# Fitting a nanobody to a scallop galectin

How can a protein grip a surface where acidic and basic side chains crowd together among hydrophobic ones? A charge that attracts one neighbor may repel the next. This is the problem posed by a loop-rich site on a galectin from the scallop *Mizuhopecten yessoensis*.

Target sequence: MPIPGDMTAGRIVTISGTPRTGCKRFTINLECVKTAIKDIAFHIDVRMQRLGHSHQVIRNSCIRGRWGDEEKHVPYFPFQANASFDITILSEHDMFKVAVNNQHFTEFYHRMLKLDRINVINISGDVQLTKISFQ

Starting nanobody (VHH): QVQLQESGGGLVQPGGSLRLSCAASGSTIESKRVGWYRQAPGKQREPVAISLSSGLTDYAEPVKGRFTISRDNAQNKVYLQMNSLKPEDTAVYYCWLPDTKTGERSWGQGTQVTVSS

Computed backbone of the complex, before any changes:
């Protein structure tokens, strides 16, 4: 899905949805798509269930086909199957700030510095989306 | 705990060059993102250059073609070569790398770069 006006500083994306019953995983990608090349500037990987481990929200990038270092720390796990959520991503000069249900969640320092190249949002996995809005 | 020490700043005339250095201790820079940020008086801190864990680099548009980030993994140092300096490059320059405790950052004191006649 194209992002109107890209992810330059000051932009806000809000994703409203609900993880389905039995959801194991869903992902949100902010992508730079140019011709045949796709880079993932910001990858959010929500893992609802993991054998022997806590739930995770893993953030990363995939640039020129290379995954970066994973950011795994979260202050809390805000997702629950069959419970609706609002994810807000604010683009700032130096980072993305992420809120879930209007509560600050995490920060992700930019790994692609030319923010006007970030032109696609891609959401996948076992999640029902109700709204994606841009400000 | 990661500790960062920037050096190499100073007063330089327009068109001049400087090389900033950042010594890291408490963690290796190998296989990590490293970067340079700057903060001019009255402005927000902004990214200048980044070297990804893959070795790929990216630059803020105002410095592209003039600045080069590099690293020396053996000496655990990060560099910023700044050429064709302009008055608008005047700022305190900070290096950074990820803290192993998940995105909490300690910023060093930085190094002042002043570009003036």
């Amino acid at each position: 899905m194209p992002i109107p006006g890209d992810m330059t500083a000051g932009r806000i994306v809000t994703i409203s949805g609900t993880p389905r019953t039995g959801c194991k995983r869903f992902t949100i990608n902010l992508e730079c798509v140019k011709t045949a090349i796709k880079d993932i500037a910001f990858h959010i990987d929500v893992r609802m269930q993991r054998l022997g481990h806590s739930h995770q929200v893993i953030r990363n990038s995939c640039i020129r086909g290379r995954w970066g270092d994973e950011e795994k720390h979260v202050p809390y796990f805000p997702f629950q199957a069959n419970a609706s959520f609002d994810i807000t991503i604010l683009s700032e000069h130096d980072m993305f700030k992420v809120a879930v249900n209007n509560q600050h969640f995490t920060e992700f320092y930019h790994r692609m510095l030319k923010l006007d190249r970030i032109n696609v949002i891609n959401i996948s996995g076992d999640v029902q989306l109700t709204k994606i809005s841009f400000q | 705990q990661v500790q960062l020490q920037e050096s190499g700043g100073g007063l330089v005339q327009p068109g001049g060059s400087l090389r900033l250095s950042c010594a890291a201790s408490g963690s290796t820079i190998e296989s990590k993102r490293v970067g340079w940020y700057r903060q001019a008086p009255g402005k927000q801190r902004e990214p200048v250059a980044i070297s990804l864990s893959s070795g790929l680099t990216d630059y803020a548009e105002p410095v592209k073609g003039r600045f080069t980030i590099s690293r020396d993994n053996a000496q655990n140092k990060v560099y910023l070569q700044m050429n064709s300096l302009k008055p608008e490059d005047t700022a305190v320059y900070y290096c950074w790398l990820p803290d192993t405790k998940t995105g909490e950052r300690s910023w060093g004191q930085g190094t002042q770069v002043t570009v003036s006649s």

All structures and binding outcomes here are computed, not measured. Numbering runs sequentially along each chain, without an antibody scheme. Substitutions are always in the binder, and each mutant is compared with the parent sequence, the best design so far.

## p.Arg105Asn

Arg105 in CDR3 rests against the target's Tyr109. What would you expect from asparagine here?

Prediction: Expect stronger binding, probably. Asn105 keeps that contact, and the binder's Thr100 now meets the target's Glu71. Shedding a positive charge may suit this arginine-rich site. This mutant becomes the parent sequence.

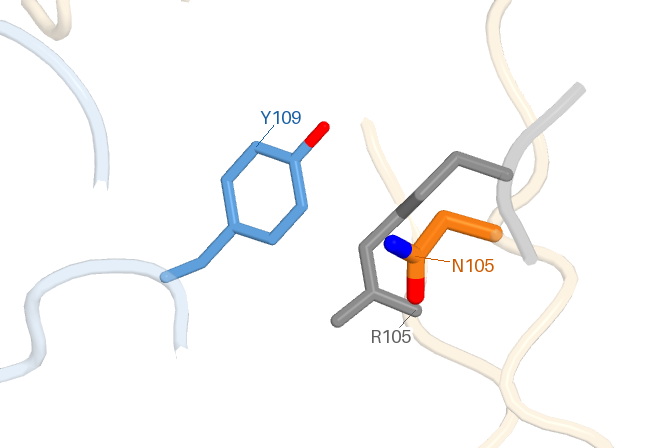
Substitution p.Arg105Asn beside Tyr109, with the old side chain gray, the new one orange and target residues blue. The close-ups each come from a single predicted structure, whose polar contacts are dashed; the text follows the consensus of the predictions, so the two can differ.

## p.Leu52Tyr

Leu52 in CDR2 packs against the target's Arg111. What is the binding outcome of p.Leu52Tyr?

Prediction: A large reduction. No reliable bound arrangement emerges, perhaps because the aromatic ring needs more room than leucine. The parent sequence stays.

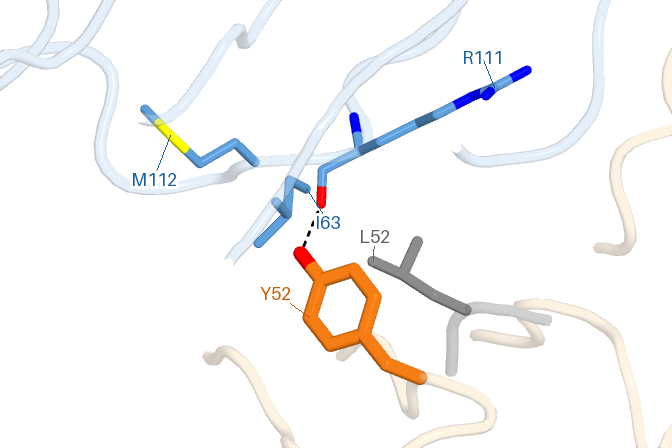
Substitution p.Leu52Tyr with the target's Ile63, Arg111 and Met112.

## p.Arg33Leu, p.Thr57Ala and p.Gly103Glu

Arg33 in CDR1 forms salt bridges with the target's Asp69 and Glu71, while lying against the like-charged Arg111. Thr57 in CDR2 has no consistent contact, and Gly103 in CDR3 grazes the target's His73. Is this mutant a weaker or stronger partner?

Prediction: Much weaker, it appears. Leu33 packs against Arg111 but cannot form salt bridges, Ala57 brushes the target's Arg64, and Glu103 meets His73. The binder's Ser54 and Asp58 also lose polar contacts. Leaving the acidic pair without a countercharge may contribute, though no substitution is isolated. None is kept.

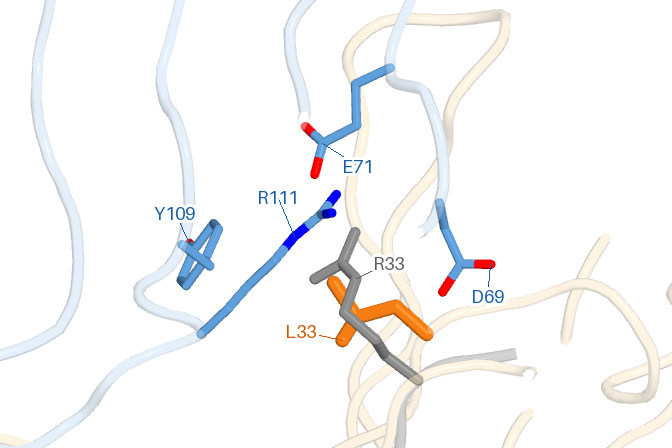
Substitution p.Arg33Leu with the target's Asp69, Glu71, Tyr109 and Arg111.

## p.Ser54Gly

Ser54 in CDR2 touches the target's Arg66 and hydrogen-bonds to it through the backbone. What would you expect from glycine?

Prediction: Expect weaker binding, likely. The hydrogen bond survives, but the packing disappears, as does the binder's Arg33 packing against the target's Asp69. Glycine may loosen the loop, and serine stays.

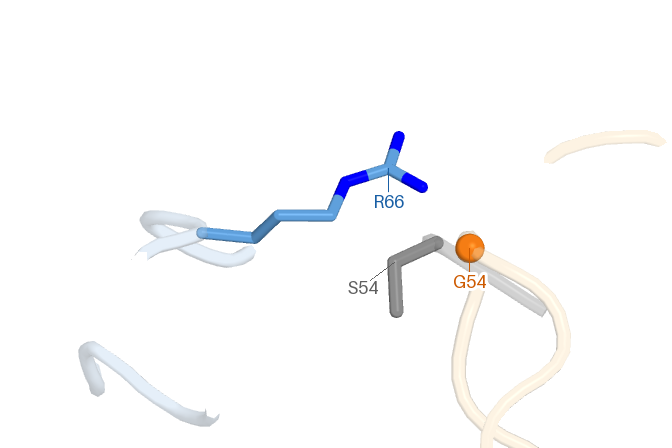
Substitution p.Ser54Gly with the target's Arg66.

## p.Ile50Asn

Ile50 in CDR2 makes a hydrophobic contact with the target's Leu113. What does p.Ile50Asn do to binding?

Prediction: A reduction. Asn50 still touches Leu113 and adds hydrogen bonds to the target backbone at His110 and Arg111. These may not repay the cost of stripping water from an amide. Isoleucine remains.

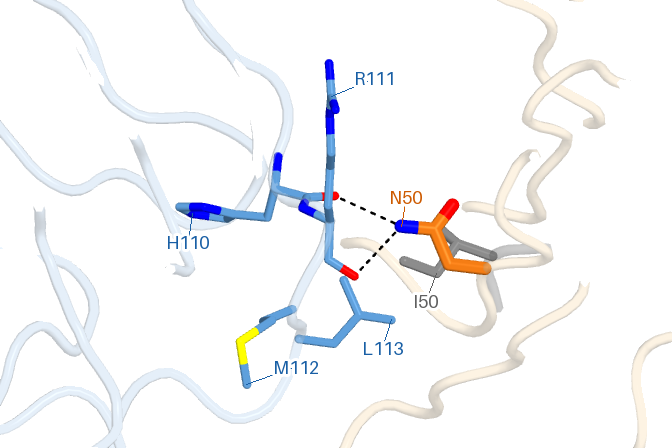
Substitution p.Ile50Asn with the target's His110, Arg111, Met112 and Leu113.

## p.Arg33Lys

Arg33 pairs with the target's Asp69 and Glu71, and lysine carries the same charge. Is this mutant a weaker or stronger partner?

Prediction: Far weaker, it appears. Lys33 keeps the Glu71 salt bridge and remains near the target's Arg111, but holds Asp69 only through a backbone hydrogen bond. Arginine's broader tip may span both acids better, though the contacts hardly explain so large a drop. Lysine is not kept.

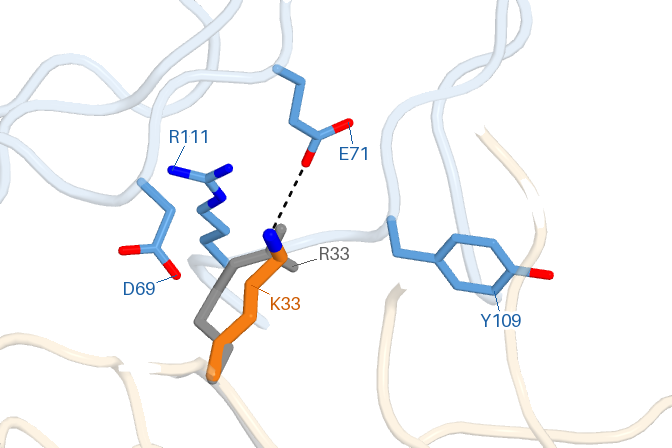
Substitution p.Arg33Lys with the target's Asp69, Glu71 and Arg111.

## p.Ser53Gly, p.Asp58Met and p.Thr100Arg

In CDR2, Ser53 skims the target's Gly68 and Asp69, while Asp58 hydrogen-bonds to its Leu113 backbone and pairs with Lys114. Thr100 in CDR3 touches the target's Glu71. What would you expect from changing all three?

Prediction: Expect much weaker binding, likely. The complex is too uncertain to read. Methionine cannot reproduce aspartate's polar contacts, but either accompanying substitution could also be responsible. The parent sequence stands.

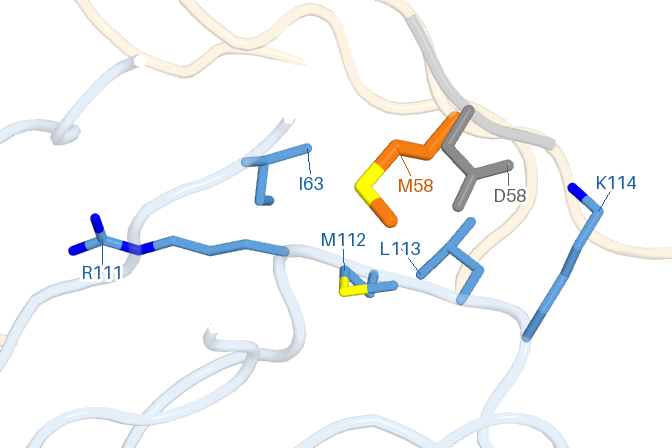
Substitution p.Asp58Met, overlaid on the earlier design's pose, with the target's Arg111, Leu113 and Lys114.

## p.Gly55Asp, p.Leu56Arg and p.Pro98Arg

Leu56 in CDR2 lies against the target's Ile63 and Arg64. Neither its neighbor Gly55 nor Pro98 in CDR3 has a lasting contact. What is the binding outcome of these substitutions?

Prediction: No meaningful shift. Asp55 pairs with the target's Arg66, while Arg56 hydrogen-bonds to the Ile63 backbone but brings like charge near Arg66. Arg98 touches the target's Tyr109 and pairs with Glu71, which the binder's Arg33 releases. Gains and losses may cancel, and none is carried forward.

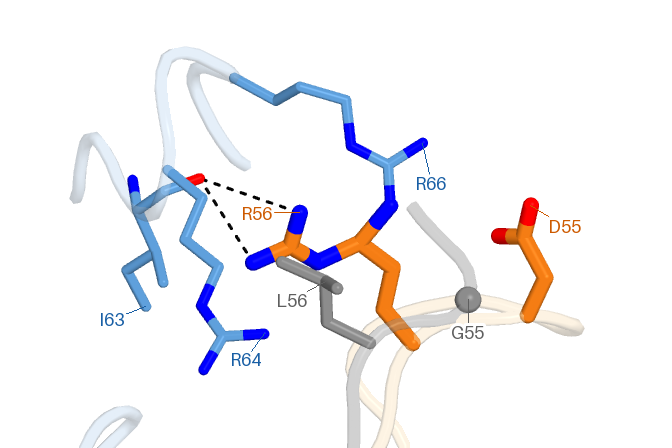
Substitutions p.Leu56Arg and p.Gly55Asp with the target's Ile63, Arg64 and Arg66.

## p.Ile50Val

Ile50 packs against the target's Leu113, and valine is one carbon smaller. Is this mutant a weaker or stronger partner?

Prediction: Apparently neither. Val50 still reaches Leu113. Set beside the asparagine result, this suggests that hydrophobic character matters more than the extra carbon. The parent sequence retains isoleucine.

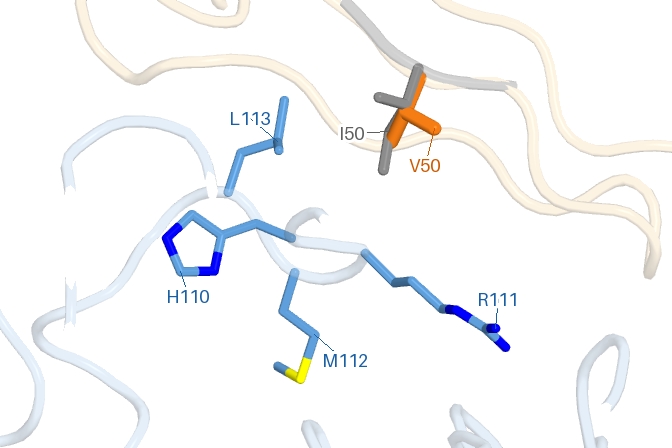
Substitution p.Ile50Val with the target's His110, Arg111 and Leu113.

## p.Thr100Ala

Thr100 leans on the target's Glu71. What would you expect from trimming it to alanine?

Prediction: Expect roughly unchanged binding. Ala100 touches the target's Asp69 instead, suggesting that the threonine hydroxyl contributes little. Threonine stays.

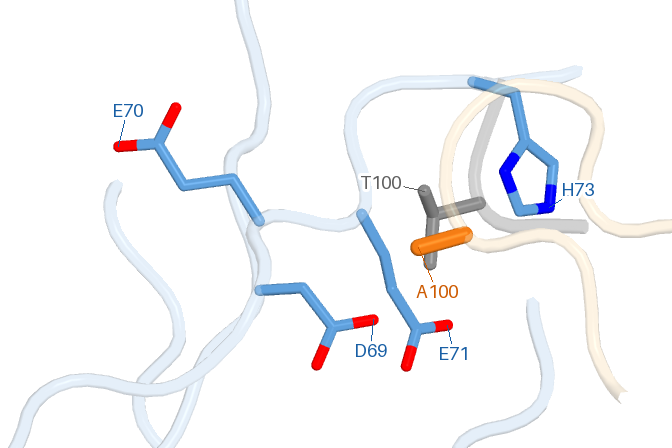
Substitution p.Thr100Ala with the target's Asp69, Glu70, Glu71 and His73.

## p.Leu52Ala, p.Asp58Tyr and p.Thr100Ser

Leu52 contacts the target's Arg111, Asp58 holds its Leu113 and Lys114, and Thr100 meets its Glu71. How does binding respond to these substitutions?

Prediction: A steep reduction, with no dependable placement of the binder. Since position 100 tolerates alanine, the smaller side chain at 52 and the lost charge at 58 are likelier causes, though they cannot be separated. All three are discarded.

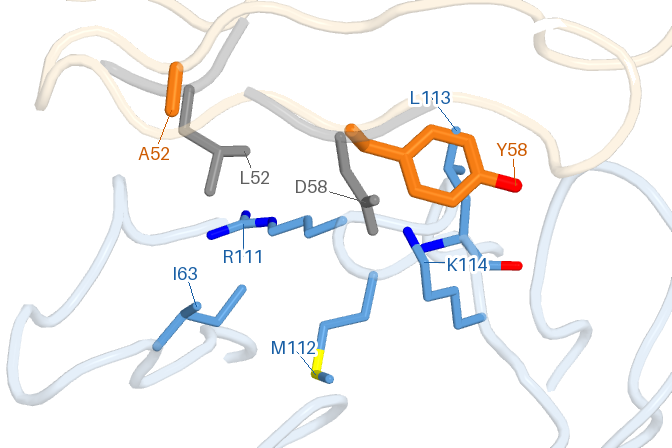
Substitutions p.Asp58Tyr and p.Leu52Ala, overlaid on the earlier design's pose, with the target's Arg111, Leu113 and Lys114.

## p.Gly103Thr

Gly103 only just reaches the target's His73. Does threonine make a weaker or stronger partner?

Prediction: Weaker, it appears. Thr103 packs against His73 and the binder's Arg45 gains a salt bridge to the target's Asp94, while Thr100 leaves Glu71. These contacts do not clearly explain the decline. Glycine remains.

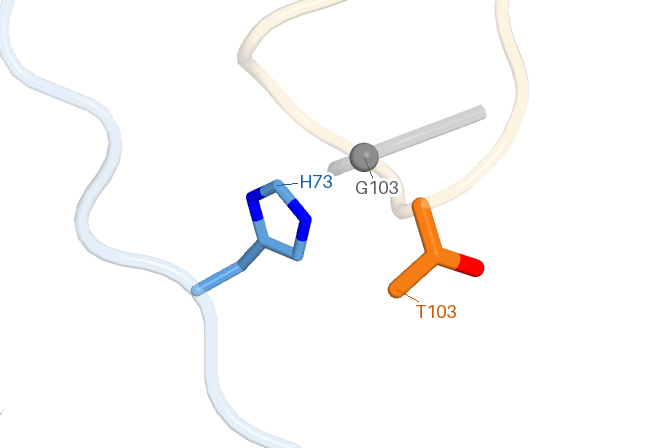
Substitution p.Gly103Thr with the target's His73.

## p.Leu52Val, p.Leu56Tyr and p.Tyr59Phe

In CDR2, Leu52 touches the target's Arg111, Leu56 meets Ile63 and Arg64, and Tyr59 grazes Leu113 and Lys114. What would you expect from this combination?

Prediction: Expect far weaker binding, likely. Tyr56 and Phe59 preserve their predecessors' contacts, but Val52 loses Arg111, and the binder's Ser54 loses its hydrogen bond. Valine may be too short, although it is not tested alone. The parent sequence is unchanged.

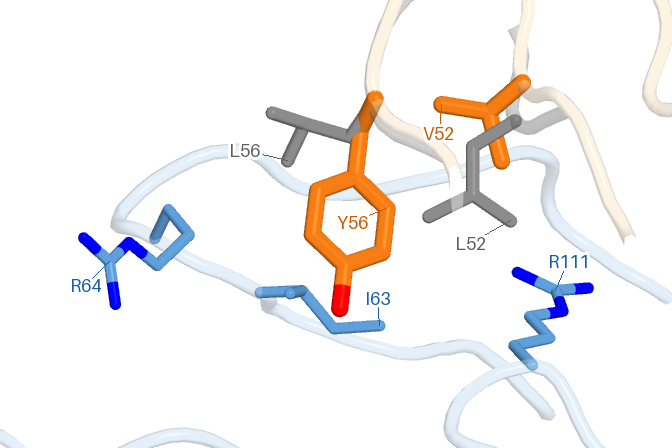
Substitutions p.Leu56Tyr and p.Leu52Val with the target's Ile63, Arg64 and Arg111.

## p.Arg33Leu, p.Pro98Arg and p.Gly103Glu

Arg33 bridges the target's Asp69 and Glu71 close to Arg111, Pro98 has no steady partner, and Gly103 skims the target's His73. What is the binding outcome of this combination?

Prediction: An improvement. Leu33 rests on Asp69, while Arg98 takes over the Glu71 salt bridge and packs against the target's Tyr109. Glu103, despite nearby Glu71, pairs with the target's Arg59 and hydrogen-bonds to its Lys72 and His73 backbone. Elsewhere, the binder's Ser53 gains a hydrogen bond to Asp69, and Ser54 releases the target's Arg66.

Leu33 and Glu103 fare poorly with Ala57, and Arg98 brings no gain with Asp55 and Arg56. Here, relocating the positive charge may keep Glu71 paired while easing repulsion from Arg111, but the credit belongs to the set. This mutant becomes the parent sequence.

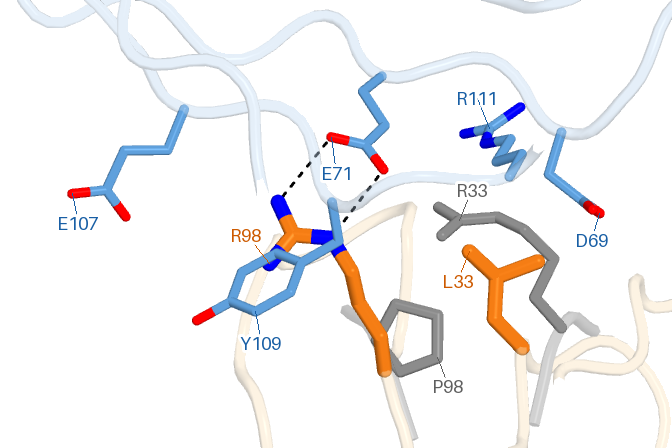
Substitutions p.Arg33Leu and p.Pro98Arg with the target's Asp69, Glu71, Tyr109 and Arg111.

## p.Ile50Phe, p.Leu52Tyr and p.Asn105Tyr

Ile50 now touches the target's Arg111 and Leu113, Leu52 meets Arg111, and Asn105 hydrogen-bonds to Tyr109. Do three aromatic side chains make a weaker or stronger partner?

Prediction: Much weaker, it appears, with no trustworthy complex. Crowding is plausible, but Tyr52 alone has a similar effect on the earlier parent sequence, so little can be concluded about the other two. None is kept.

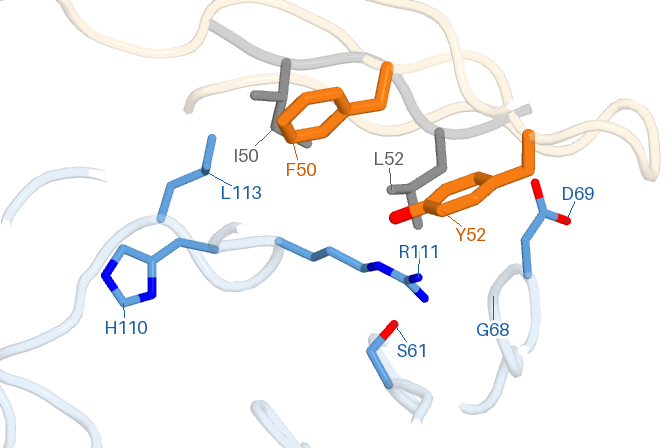
Substitutions p.Leu52Tyr and p.Ile50Phe with the target's Asp69, His110, Arg111 and Leu113.

## What the predictions favor

The best design combines p.Arg33Leu, p.Pro98Arg, p.Gly103Glu and p.Arg105Asn. It has a confidently modelled interface and is predicted to bind far better than the starting nanobody.

Final sequence: QVQLQESGGGLVQPGGSLRLSCAASGSTIESKLVGWYRQAPGKQREPVAISLSSGLTDYAEPVKGRFTISRDNAQNKVYLQMNSLKPEDTAVYYCWLRDTKTEENSWGQGTQVTVSS

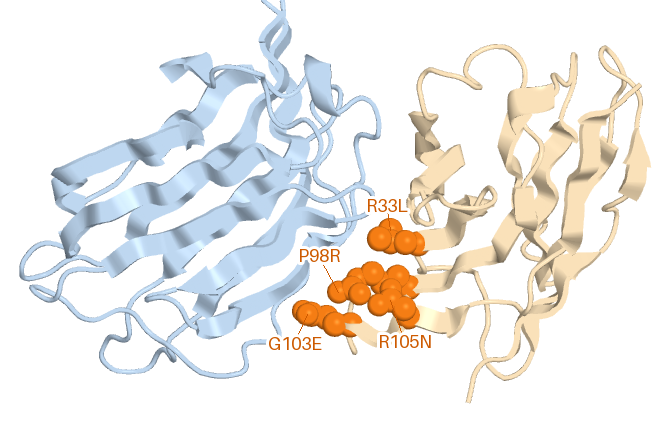
The final complex, with the target pale blue, the binder pale orange and the substituted side chains as orange spheres.

Against the target's Arg111 and Leu113, the predictions favor medium-sized hydrophobic side chains: isoleucine or valine at binder position 50, and leucine at 52. Aspartate at 58 suits the target's Leu113 backbone and Lys114, though it is never changed alone. Unaltered framework residues Gln44 and Pro47 cover the target's His93 and Asp94.

The target's Glu71 appears to want an arginine, best supplied from binder position 98 together with Leu33 and with Glu103 facing the target's Arg59. The target's Tyr109 is met by the binder's Trp96, Arg98 and Asn105, where asparagine is favored over arginine. Position 100 tolerates alanine.

The predictions argue against asparagine at binder position 50, tyrosine at 52, glycine at 54, lysine at 33 and threonine at 103. They also caution, less directly, against shrinking Leu52, removing the acid at 58, or taking away Arg33 without giving the target's Glu71 another partner.